A binder for this site on a HEPN domain-containing protein from Gammaproteobacteria faces a mixed chemical problem: acidic side chains, a nonpolar patch and exposed loop backbone each call for a different kind of partner. The structures and binding effects described here are inferred by computation, not observed.

Target sequence: MSSHSKLDAIGRNQSAYMLETASDYLRAAKVIWLQPNLQSVAMVNAAIAIEIILKSFLSQPTNNMRKGTVGEQYEIKKKVHLFNDIAARIDRDIYDKLNFSRYCSFFEKNKALFVESRYPYEPSSRGSFNDEAIHVGIEIFNATMRWYKETGNEDPWVKAYPDVAGGPV

Starting binder, a 63-residue minibinder: MSEEEKAKAAKERLSELFLKIVKSKDEKEREEKLKEMEKIAEDFKNVKYLYEFGQRLIRKVRR

Folding the sequences together gives this model.
């Protein structure tokens, strides 16, 4: 009853710009993944996208909604970077509604994917990659986009998706 | 018209223009509407939230 109304309010107030930005990184990851010897660069883009999508559920409107830049209009109150830590902070009713529990193992195993992909010459870096992060990124993006539309997010980019420049993810 | 009413109208017009451009197959129509979006954003360059909103949408329809 009231928890359903709370979930709808959260979806309506989420930063569509964050979700739009994540779509750009996912589309980049898909293209780069197909290029020879660029797997780590593709994974950097996928990792950024996943982080943004998960963090979008932690964003809150500020008192600057009619004053500041887009970045000043929303805030994330906690600095978290590992996928599993961000996922643990998402409202449990939203997490369950979007069926994010199916990715729990992925979020744990790949929690530091960004750090492990960005500088291949560092000891912490992975020696090889698969495209699981791209698929998970697309799946959580699609679930989040559907939820934004269902909850009545009024952003024009959300309304236009998937009929946007560059197409769907 | 109050400053708040002007800003609201501008935001609504930017959104309308954006949605028309994404559906349009006419390059002349797209260019004309994009120029209108650019003018609206520039007219409100000192209203941060509106300027940034306009620039964000312009980036998504510019070719």

The binder's first helix lays Ser15, Phe18 and Leu19 against target Pro156, joined by Phe53 and Leu57 from the third helix. Binder Arg56 and Lys60 face the target's acidic Glu20, Asp24 and Asp155, while Lys48, Tyr49 and Glu52 meet the target loop around Gly68. Every change is made to the binder, and each mutant is compared with the baseline, the best design so far.

With Lys48 to Arg, Glu52 to Arg and Phe53 to Leu, predicted affinity decreases. The original residues touch target Gly68, Thr69 and Pro156, respectively. The mutant cannot be placed reliably, so its contacts are unknown, though added positive charge near target Arg66 may be unwelcome.

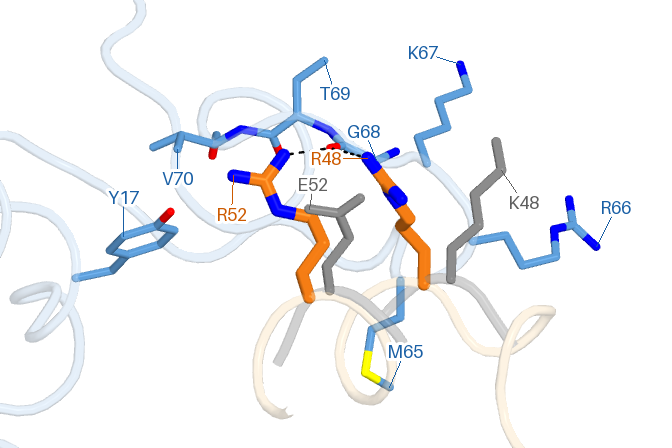
Lys48 to Arg and Glu52 to Arg by the target loop from Met65 to Val70, with old side chains gray, new ones orange and target residues blue. In every panel, a dashed line is a polar contact in that particular model; the text goes by what most predictions agree on, which may be fewer bonds.

Lys8 to Glu, Lys48 to Val and Arg62 to Pro together decrease predicted affinity sharply. Of the replaced residues, only Lys48 has a steady partner, target Gly68. No dependable binding arrangement emerges, and the contacts do not explain the loss.

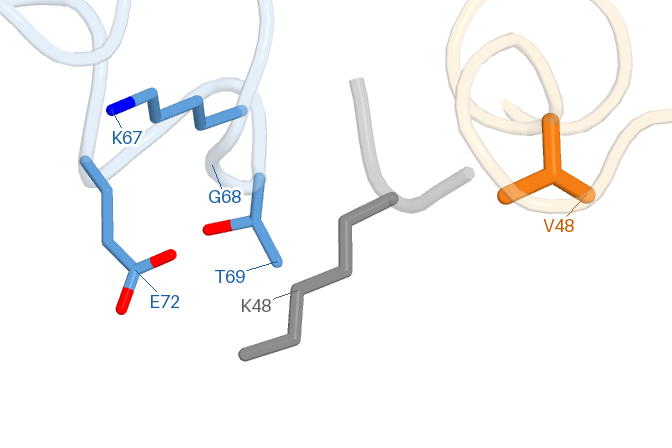
Lys48 to Val, overlaid on the baseline pose near target Lys67, Gly68 and Thr69.

Val47 to Asp, Lys60 to Arg and Arg62 to Pro increase predicted affinity greatly, and this mutant becomes the baseline. Arg60 keeps lysine's salt bridges to target Glu20 and Asp24, still near the like-charged Arg27, and adds packing against Trp157 and a backbone hydrogen bond with Ala165. Pro62 meets target Val164, where arginine had no steady partner; position 47 remains unengaged. Elsewhere, binder Val22 reaches target Ala160 and Tyr49 reaches target Val70 and Gln73, while binder Arg59 loses its hydrogen bond to target Tyr17. A better anchored tail is a plausible explanation, but no change is isolated.

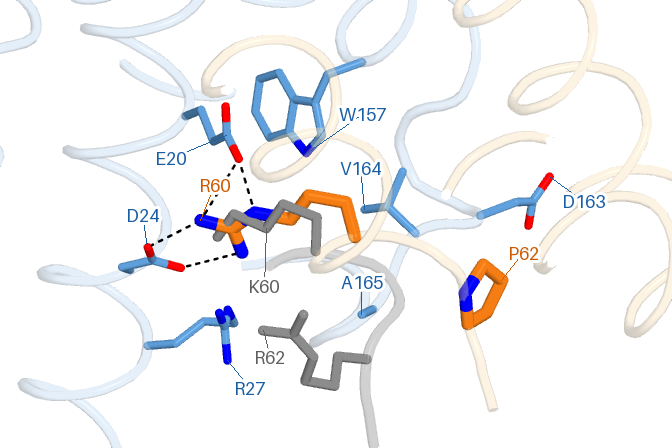
Lys60 to Arg and Arg62 to Pro among target Glu20, Asp24, Trp157, Val164 and Ala165.

Predicted affinity decreases steeply with Ser15 to Ala, Arg60 to Phe and Pro62 to Met. The mutant's placement is uncertain. Phenylalanine cannot make salt bridges to target Glu20 and Asp24, a likely cost, though the residues against target Pro156 and Val164 also differ.

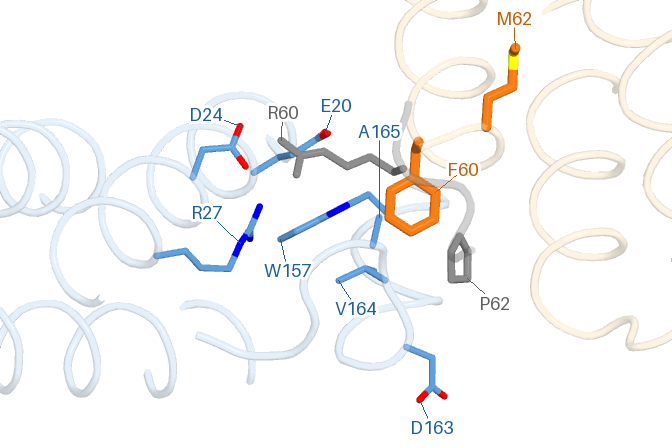
Arg60 to Phe and Pro62 to Met near target Glu20, Asp24, Trp157 and Val164.

Ser15 to Asp, Leu19 to Val and Val61 to Pro bring a large decrease in predicted affinity, leaving no trustworthy complex. Aspartate would put charge against target Pro156, and valine may be too short to cover Pro156, Lys159 and Ala160 as leucine does. Proline could also distort the binder's tail near target Ala165.

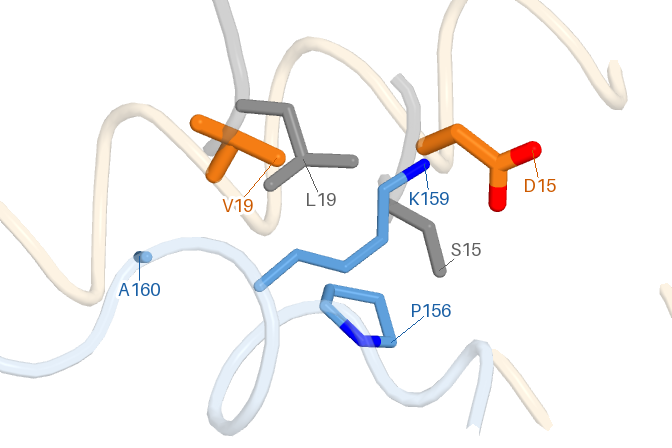
Leu19 to Val and Ser15 to Asp beside target Pro156, Lys159 and Ala160.

For Tyr49 to Gln, Arg60 to Lys and Pro62 to Val, predicted affinity decreases heavily, and the binding geometry is unresolved. The mutant gives up the ring lying against target Val70 and Gln73, along with the arginine and proline that meet target Trp157 and Val164. Keeping a positive charge at 60 is not enough in this combination.

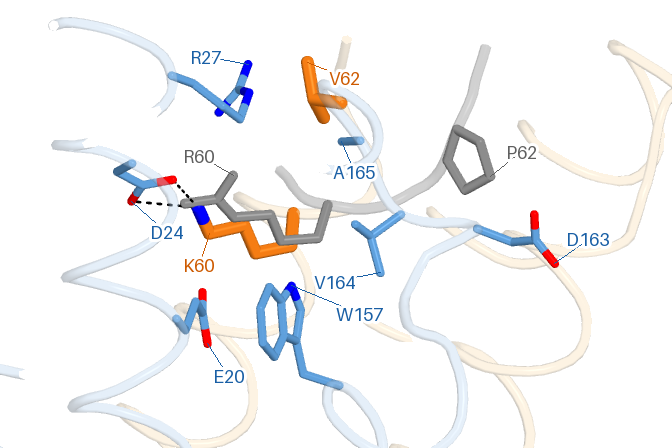
Arg60 to Lys and Pro62 to Val facing target Glu20, Asp24, Trp157 and Val164.

Tyr49 to Met, Arg56 to Asp and Leu57 to Ile decrease predicted affinity greatly, and the binder adopts a different pose. Arg56 bridges target Glu20 and Asp155; Asp56 instead pairs with target Arg66 and hydrogen-bonds to target Ser15, while sitting near the like-charged Asp155. Met49 moves to target Met65, and Ile57 retains target Pro156. Charge reversal may drive the rearrangement.

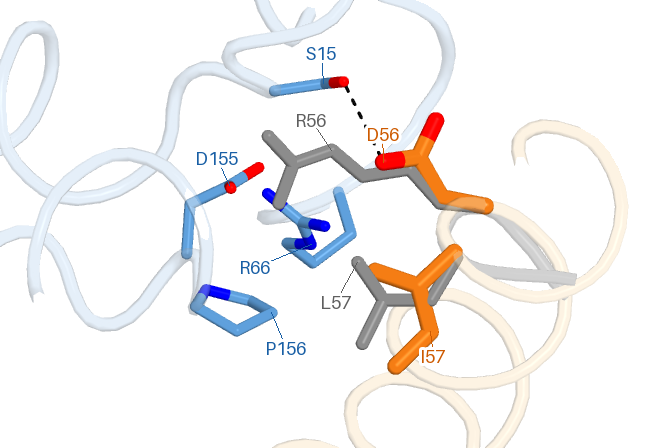
Arg56 to Asp and Leu57 to Ile near target Ser15, Arg66, Asp155 and Pro156, with the old binder overlaid on the new pose.

A large decrease in predicted affinity follows Glu52 to Asp and Pro62 to Arg. Asp52 still touches target Thr69 and Val70 and gains a hydrogen bond to the Val70 backbone, but Arg62 loses target Val164. Binder Leu19, Val22 and Arg56 also lose packing against target Pro156, Ala160 and Glu20, respectively. Gains elsewhere, including Arg59's restored bond to target Tyr17, apparently do not compensate.

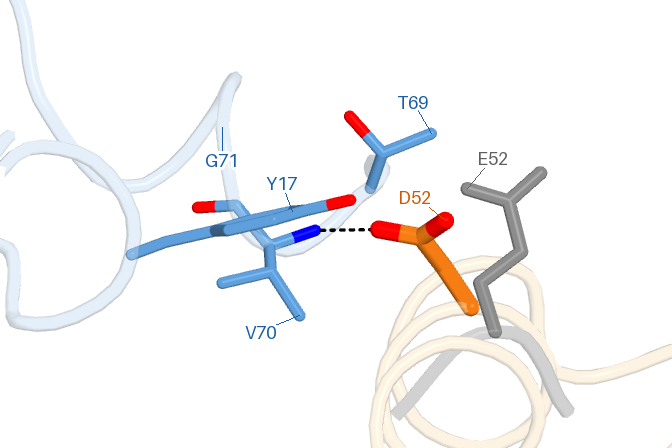
Glu52 to Asp beside target Tyr17, Thr69, Val70 and Gly71.

With Lys8 to Glu and Lys48 to Val, predicted affinity increases, and both changes enter the baseline. Glu8 forms a salt bridge with target Arg66, where lysine had no steady contact. Val48 keeps target Gly68 and adds Thr69. Shedding positive charge probably suits this basic loop. The same pair fared poorly alongside Pro62 earlier, when Asp47 and Arg60 were absent, so context matters.

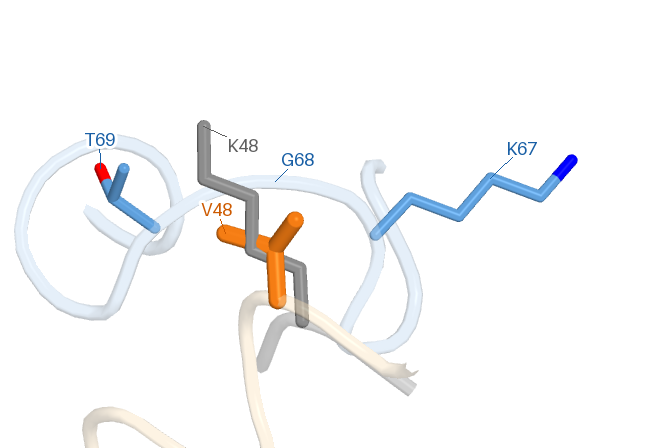
Lys48 to Val against target Lys67, Gly68 and Thr69.

Glu4 to Leu, Glu8 to Pro and Arg56 to Val decrease predicted affinity sharply, with no clear placement. These changes remove the charges that pair with target Arg66, Glu20 and Asp155, and proline may disrupt the first helix. Glu4 only grazes target Arg66 in the baseline.

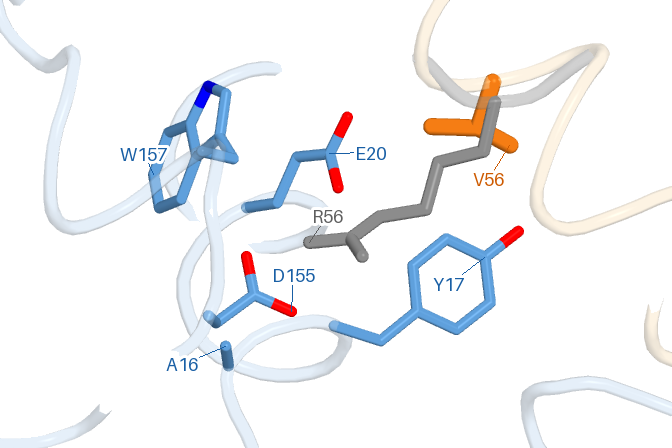
Arg56 to Val, overlaid on the baseline pose near target Tyr17, Glu20 and Asp155.

Glu38 to Lys and Val61 to Ile leave predicted affinity essentially unchanged, and the baseline stays. Position 38, on the second helix, has no steady target partner, and either residue at 61 just brushes target Ala165. Binder Val22 loses target Ala160 at little apparent cost.

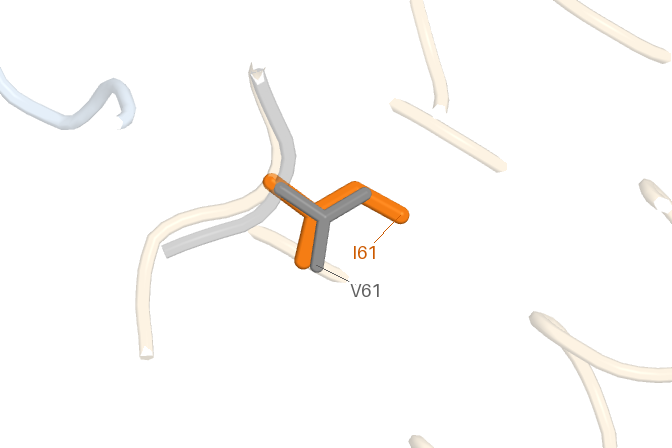
Val61 to Ile, with no target residue close enough to be drawn.

Predicted affinity decreases greatly with Leu19 to Arg and Arg60 to Asn. Arg19 abandons the target's Pro156, Lys159 and Ala160 patch. Asn60 hydrogen-bonds to target Glu20 and Trp157 and keeps the backbone bond to Ala165, but loses the salt bridges. Binder Arg59 picks up target Glu20, which seems insufficient to offset the lost packing and charge pairing.

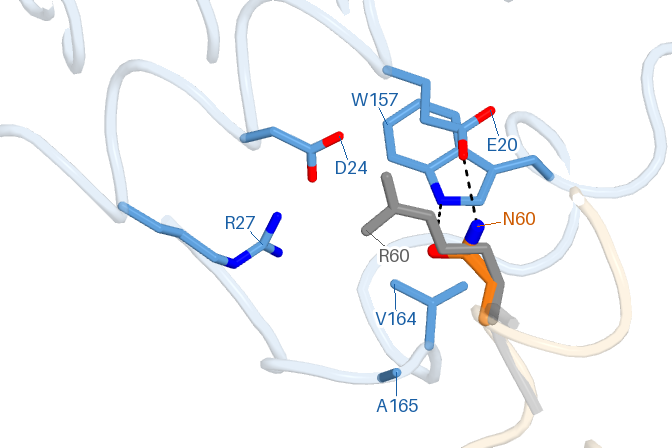
Arg60 to Asn among target Glu20, Asp24, Trp157 and Ala165.

Arg59 to Ile and Pro62 to Tyr cause a steep decrease in predicted affinity and an uncertain pose. Arg59 lies only lightly against target Tyr17 and Ala165. Losing its charge may matter, as may exchanging the compact, rigid proline at target Val164 for a bulky ring.

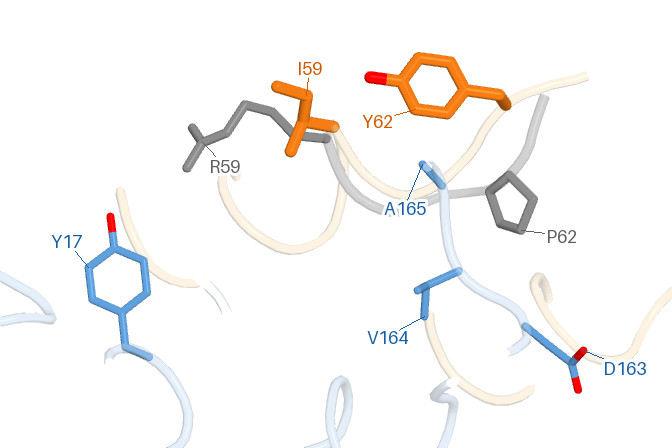
Arg59 to Ile and Pro62 to Tyr, overlaid on the baseline pose near target Tyr17, Val164 and Ala165.

With Asp47 to Met and Glu52 to Leu, predicted affinity decreases heavily, and no reliable arrangement is found. Leucine cannot reproduce the hydrogen bond that Glu52 makes to the target Val70 backbone in this baseline, and methionine removes a negative charge at the fringe of target Arg66. Either could contribute.

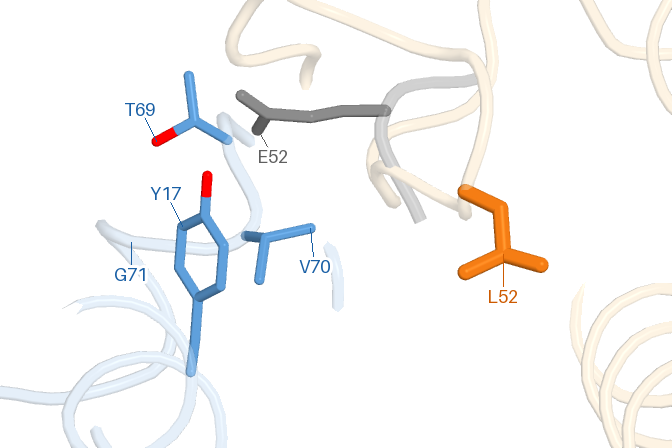
Glu52 to Leu, overlaid on the baseline pose near target Thr69, Val70 and Gly71.

Glu8 to Gln and Phe53 to Lys also decrease predicted affinity greatly, leaving the binder's position in doubt. Glutamine lacks the charge to pair with target Arg66, while lysine is probably a poor substitute for an aromatic ring against target Pro156.

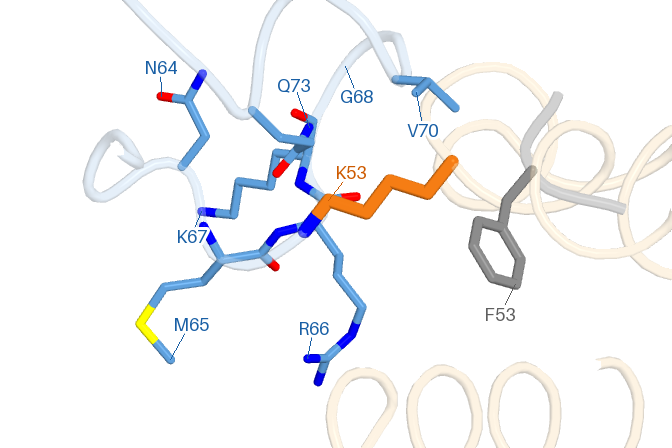
Phe53 to Lys, overlaid on the baseline pose near target Met65, Arg66, Val70 and Gln73.

Glu4 to Asp, Arg56 to Lys and Arg59 to Ala produce a large decrease in predicted affinity, without a dependable complex. Lysine keeps the charge at 56 but may not span target Glu20 and Asp155 as arginine's broad guanidinium does. The other changes affect only glancing contacts, yet cannot be excluded as causes.

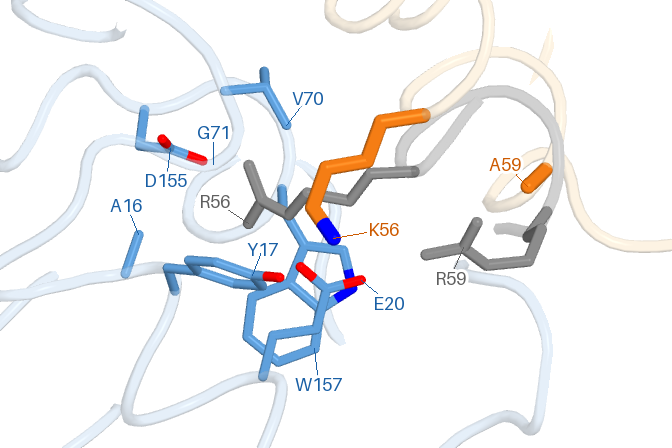
Arg56 to Lys and Arg59 to Ala near target Tyr17, Glu20 and Asp155.

The best design overall carries Lys8 to Glu, Val47 to Asp, Lys48 to Val, Lys60 to Arg and Arg62 to Pro. Its modelled interface is confident, and its predicted affinity is far above that of the start.

Final binder: MSEEEKAEAAKERLSELFLKIVKSKDEKEREEKLKEMEKIAEDFKNDVYLYEFGQRLIRRVPR

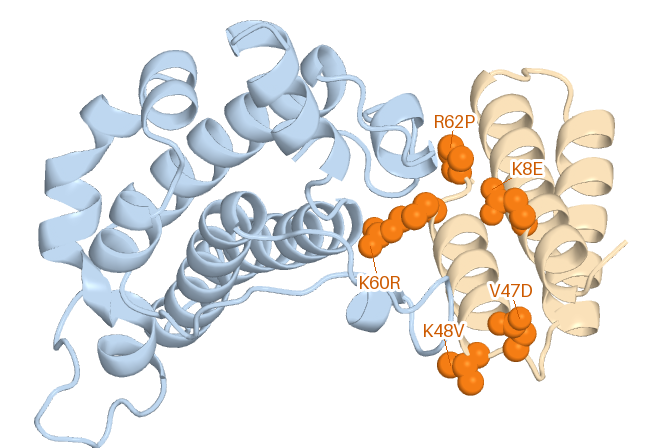
The final complex, with the target pale blue, the binder pale orange and side chains that differ from the start as orange spheres.

The predictions favor arginines at binder positions 56 and 60 for target Glu20, Asp24 and Asp155, followed by a compact proline at 62 against target Val164. Around target Pro156 and Ala160, they favor nonpolar Phe18, Leu19, Phe53 and Leu57, with a small, neutral Ser15. Along the target's Arg66 to Val70 stretch, they favor acidic Glu8, small nonpolar Val48, aromatic Tyr49 and hydrogen-bonding Glu52. Because the changes came in groups, these individual preferences remain inferences. The predictions argue against charge on the nonpolar patch, prolines within the first helix, and removing or reversing the positive charges that face the target's acids.